# Shaping a minibinder for the activator of photopigment and puc expression

The target is the bacterial activator of photopigment and puc expression, or a domain of it: MNLYRLIYMSDAADYIDWEDLKDILTKSEKNNAKIDVTGMLVFSDNKFLQVLEGPAKNLSSLYAKISQDARHRNCLLISYTPIHQRVFSAWAMKGVNLAFMKPEMKQFLVKKYGASGTGIALPKDEFLAFSVLYDVYHLNQA

The starting design is a 70-residue minibinder: SSNFTPEQRRLLRSIVGIALALSEGADKDTYVDAMIDELKYNAKRRGVTGFTEAQLREVAENAHRELFDQ

The binder presents two helices and the loop between them. Its first helix and loop meet the target's L21, L25, F43 and the strand around N97, while its second helix runs past the target's F100 toward D45, N46 and T118.

All structures and binding outcomes here are computed predictions, and none has been measured in an assay. Each variant makes one edit to the running best, initially the starting design, and is compared with it. Edits always name binder residues.

## The helices and the connecting loop

I18H is expected to hurt binding. Like the isoleucine, the histidine sits in the first helix against the target's L21 and F43. The partners are unchanged, so the likely cost is putting a polar ring on a hydrophobic surface.

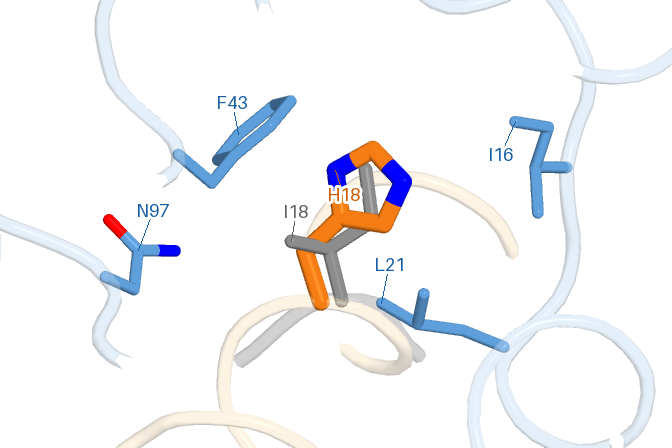
I18H near the target's I16, L21, F43 and N97, with the old side chain gray, the new one orange and target residues blue. Each close-up shows one of several predicted models, with close polar atoms joined by dashes; the text follows the consensus of the predictions, so the two can differ.

For E38L, the predicted effect is strongly negative. The second-helix glutamate hydrogen-bonds to the target's T118, which a leucine side chain cannot do. The variant has no reliable modelled pose, so its contacts cannot be examined.

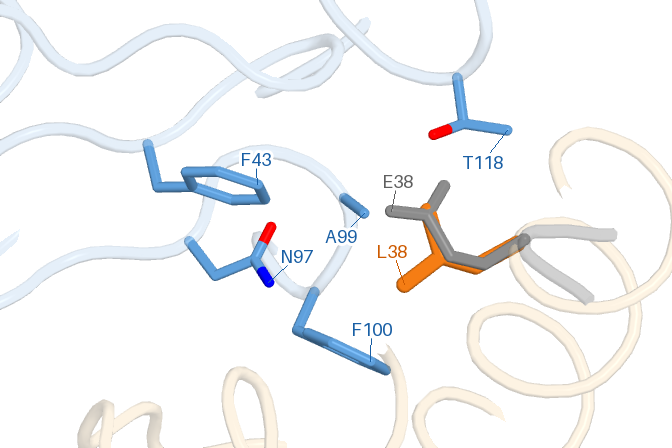
E38L beside the target's F43, A99, F100 and T118.

S14V is expected to make little difference. In the first helix, the serine only grazes the target's I16, whereas valine rests against the target's W18. The added contact brings no clear benefit, and the serine stays.

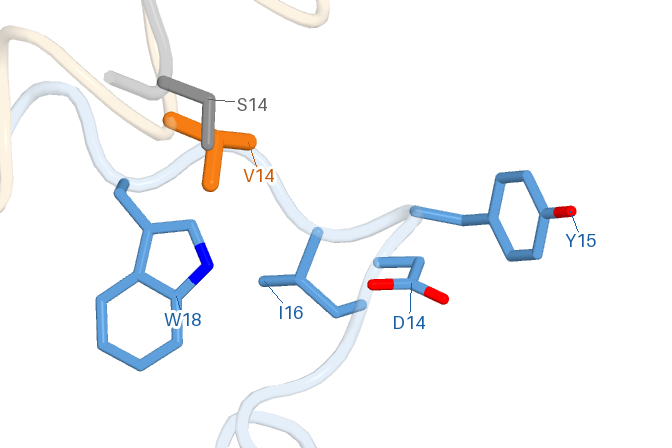
S14V with the target's D14, Y15, I16 and W18.

L22T has a negative predicted effect. The loop leucine lies against the target's L25, F43, G95 and N97, and shares a backbone hydrogen bond with N97. Threonine keeps that bond, adds another to N97 and touches the target's V96, but loses L25, F43 and G95. The polar gain apparently cannot replace leucine's hydrophobic reach.

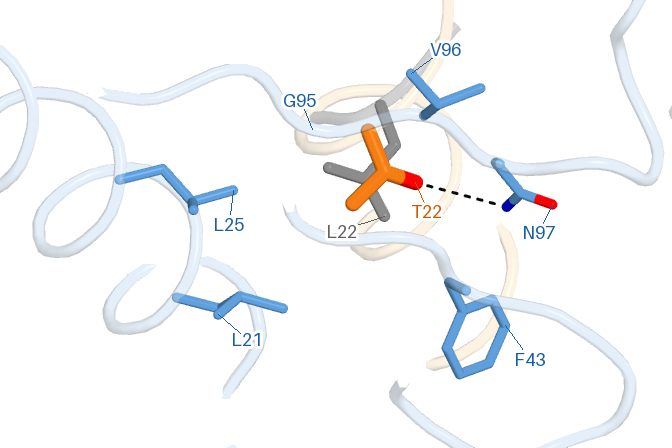
L22T among the target's L25, F43, G95, V96 and N97.

L22S is expected to hurt a great deal, and no dependable pose emerges. Serine offers even less nonpolar surface than threonine, which fits the idea that this position must reach the target's L25 and F43.

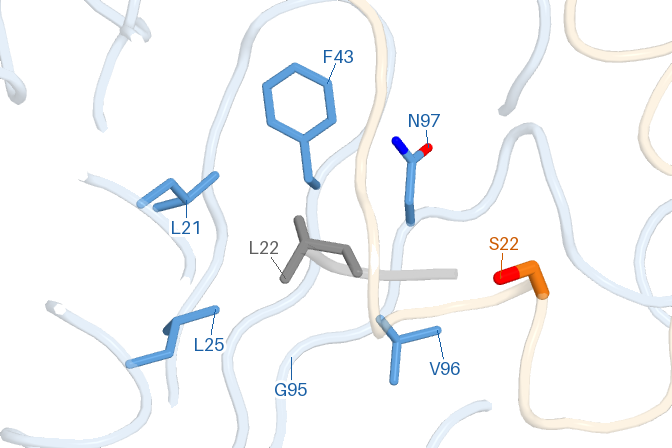
L22S, laid onto the earlier design's pose, near the target's L21, L25, F43 and N97.

The predicted effect of E38N is negative. Asparagine retains the hydrogen bond to the target's T118, so that bond alone does not account for the preference for glutamate. Charge or length may also matter.

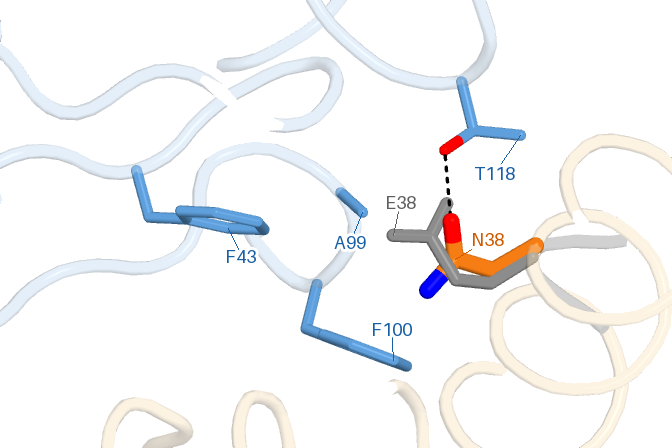
E38N near the target's F43, A99, F100 and T118.

R13M leaves predicted binding about the same. The first-helix arginine forms a salt bridge with the target's D17, while methionine merely brushes the target's I16 and W18. The bridge seems to contribute little, as is common where water competes for charged groups. The starting design remains the running best.

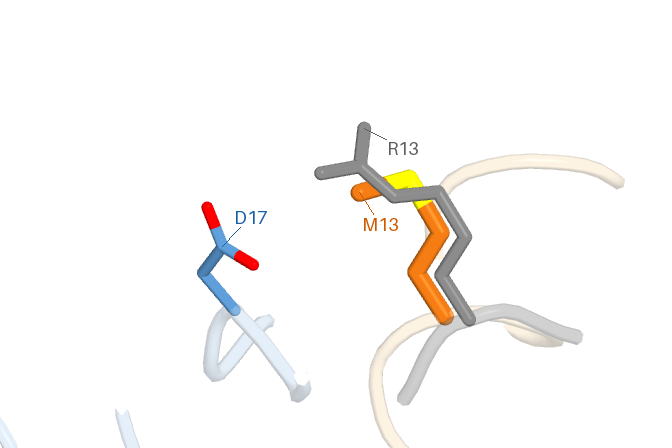
R13M opposite the target's D17.

## Around the target's F100 and the polar edge

A34I is expected to help greatly. In the second helix, alanine touches the target's F100, and isoleucine reaches its A99 as well. The binder's loop also engages further: L22 meets the target's V96, while E24 and D27 form backbone hydrogen bonds with the target's G95 and F100, respectively. The gain could come from local packing or from this reseating of the loop. This variant becomes the running best.

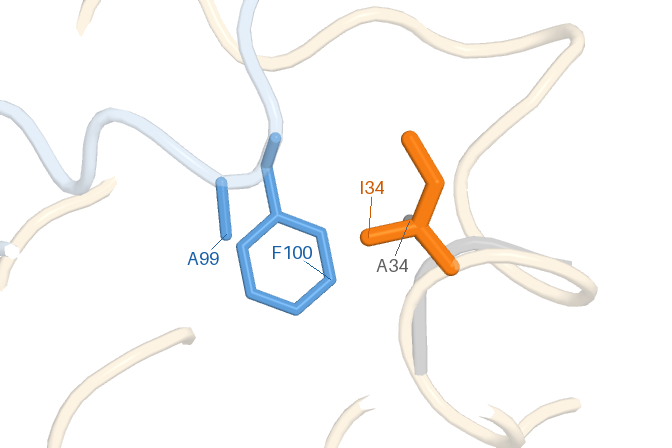
A34I next to the target's A99 and F100.

With D27E, the predicted effect is negative. Both loop residues make the backbone hydrogen bond to the target's F100 and touch its K102, and the longer glutamate also reaches its P103. These contacts do not explain the setback.

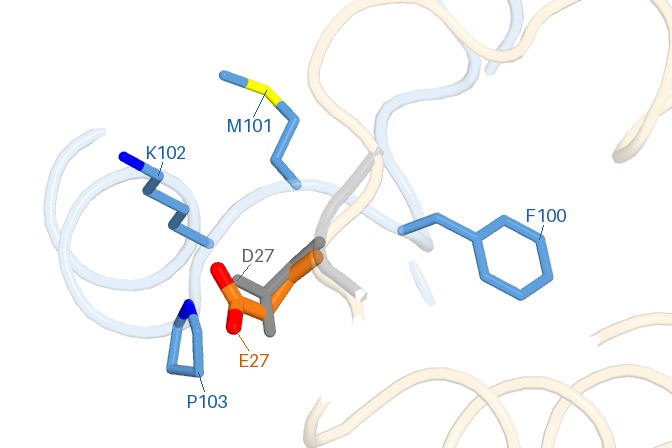
D27E alongside the target's F100, M101, K102 and P103.

R45K is expected to hurt substantially. In the running best, this second-helix arginine forms a salt bridge with the target's D14 and both hydrogen-bonds to and lies against its N46. Lysine pairs with the target's D45 instead. Hydrogen bonds from the binder's N42, R46 and E24 to the target's N46, D14 and G95, respectively, also disappear, although E24 gains a salt bridge with the target's K94. Arginine's broad guanidinium group probably organizes a network that lysine's single amino group cannot.

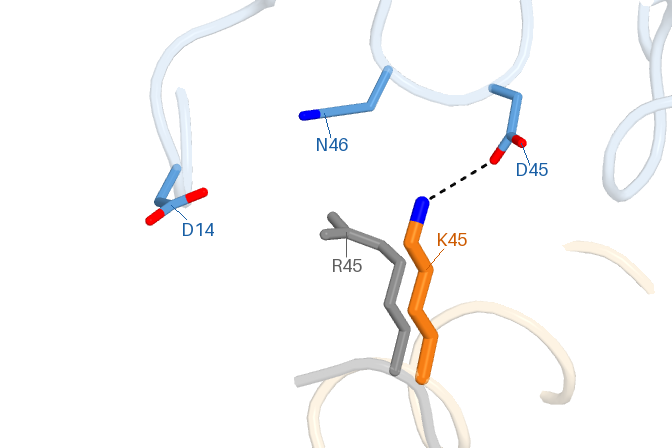
R45K among the target's D14, D45 and N46.

## Along the faces of both helices

G17F has a strongly negative predicted effect, with no convincing pose. The first-helix glycine only just touches the target's W18 and L21. Slight contact need not mean spare room, and a phenyl ring may prevent the helix from approaching closely.

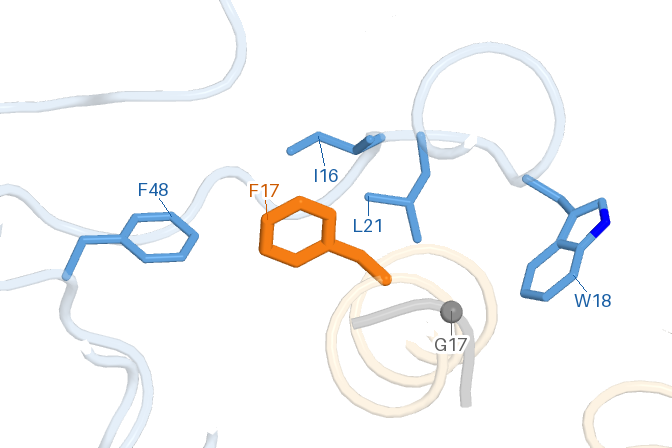
G17F near the target's I16, W18, L21 and F48.

Y31M is expected to hurt badly, and the complex can no longer be modelled with confidence. The second-helix tyrosine lies against the target's F100. Flexible methionine may be a poor substitute for a rigid aromatic ring, either at that contact or in supporting the binder's fold.

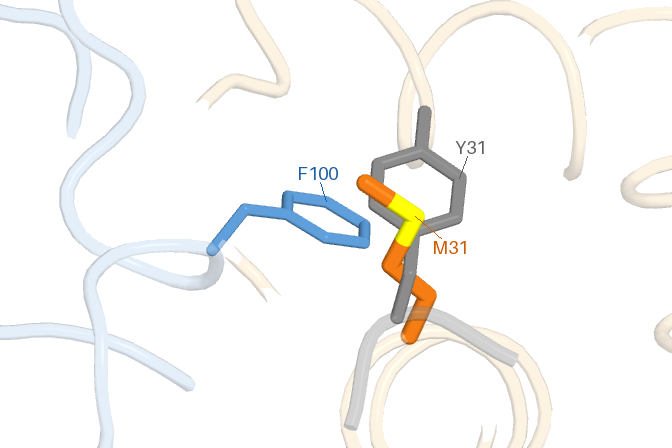
Y31M beside the target's F100.

For S14P, the predicted effect is sharply negative, and the binder's placement becomes uncertain. The serine only skims the target's D14 and I16, and valine was tolerated here. The likely problem is the backbone, since proline lacks the amide hydrogen needed to continue a helix.

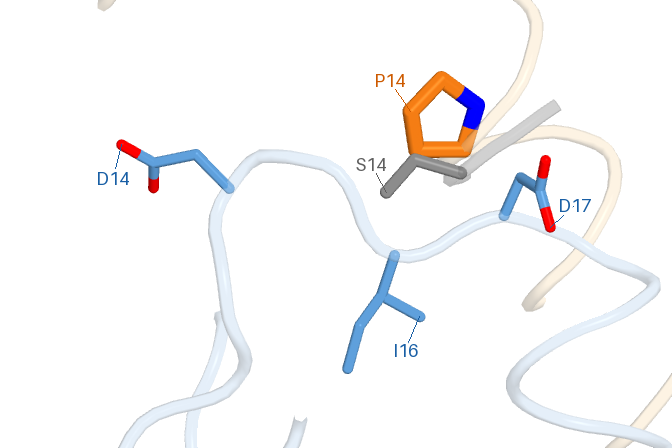
S14P near the target's D14, I16 and D17.

E38Q is expected to hurt severely. Glutamine keeps glutamate's contact with the target's A99 and hydrogen bond to its T118, and packs against T118 too. The binder's S14 gains a hydrogen bond to the backbone of the target's I16. However, the binder's E24 and D27 lose their backbone bonds to the target's G95 and F100, and E24 leaves the target's V96. Glutamine is nearly glutamate's size, so the negative charge, absent from every replacement tried here, may be what matters.

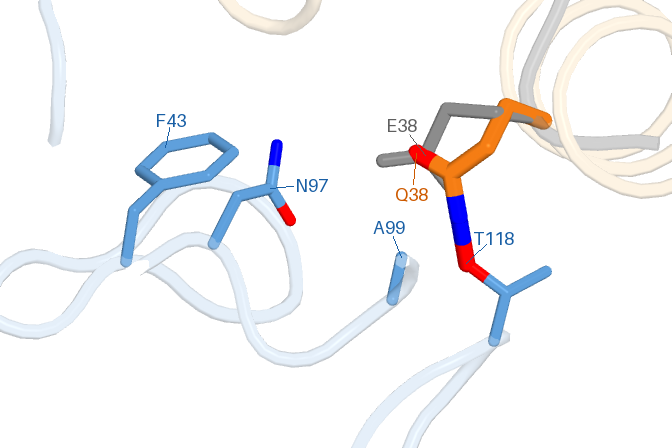
E38Q with the target's F43, N97, A99 and T118.

I18Y carries a large negative predicted effect and yields no trustworthy pose. Together with the histidine result, this suggests that the target's L21 and F43 suit a compact aliphatic side chain better than a ring bearing polar atoms.

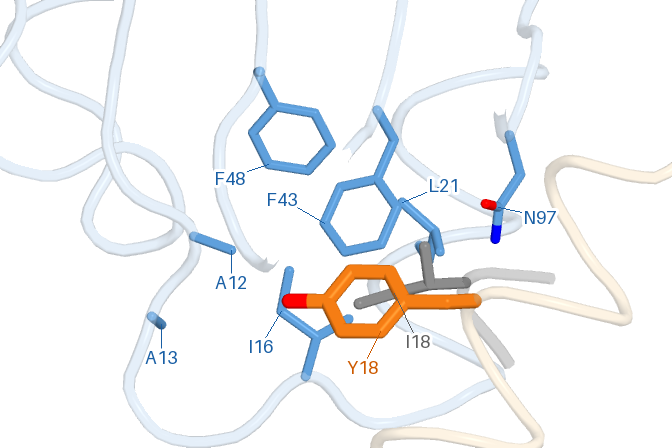
I18Y among the target's I16, L21, F43 and F48.

I34S is expected to help, and it becomes the running best. Serine gives up isoleucine's contact with the target's A99 and touches only F100, as alanine did. Hydrophobic bulk at position 34 is therefore not required for the earlier gain. The loop's backbone bonds to the target's G95 and F100 persist, but the contacts do not reveal why serine outperforms both other residues.

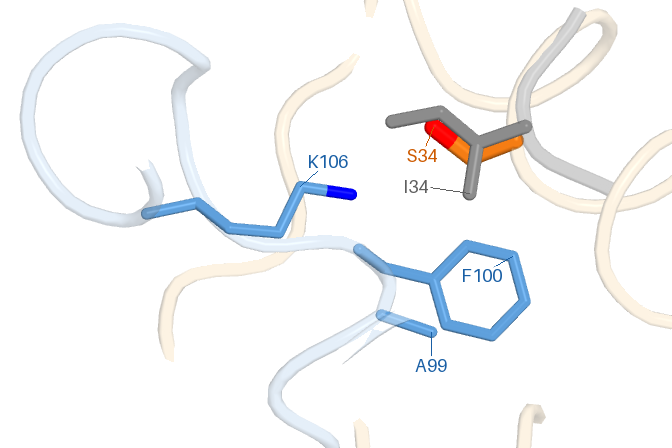
I34S near the target's A99, F100 and K106.

## The resulting complex

The best design overall is the serine variant: SSNFTPEQRRLLRSIVGIALALSEGADKDTYVDSMIDELKYNAKRRGVTGFTEAQLREVAENAHRELFDQ

It differs from the start only by A34S, yet its predicted binding is far better and its interface is modelled with confidence. The binder's L22 now also touches the target's L21, L41, F48 and V96, and the backbones of the binder's S23 and E24 hydrogen-bond to the target's G95.

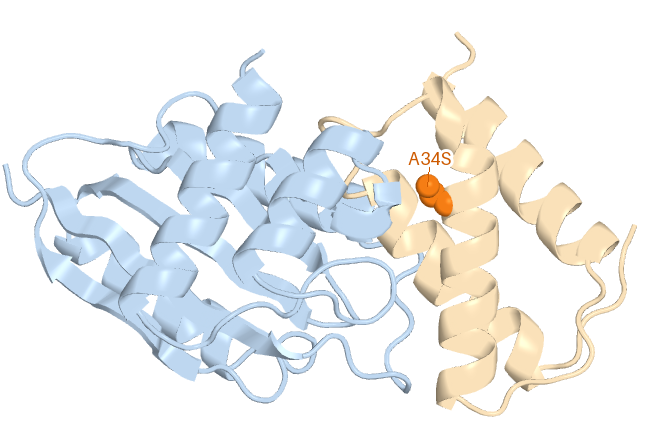
The whole final complex, with the target pale blue, the binder pale orange and the side chain that differs from the start shown as orange spheres.

## What this target wants

The predictions favor aliphatic side chains against the target's L21, L25 and F43: isoleucine at binder position 18 and leucine at 22. Around the target's F100, they favor tyrosine at binder position 31 and serine at 34, with isoleucine the next best there. Both improved designs also hold the binder's loop to the target through backbone hydrogen bonds, and aspartate is preferred to glutamate at loop position 27.

The favored polar residues are specific: glutamate at binder position 38, facing the target's T118, and arginine at 45, facing its D14 and N46. Even their close chemical relatives are predicted to weaken binding considerably.

Binder positions 13 and 14 appear more forgiving, accepting methionine and valine, respectively. The predictions argue against proline at 14, a bulky replacement for glycine at 17, polar rings at 18 and small polar side chains at 22.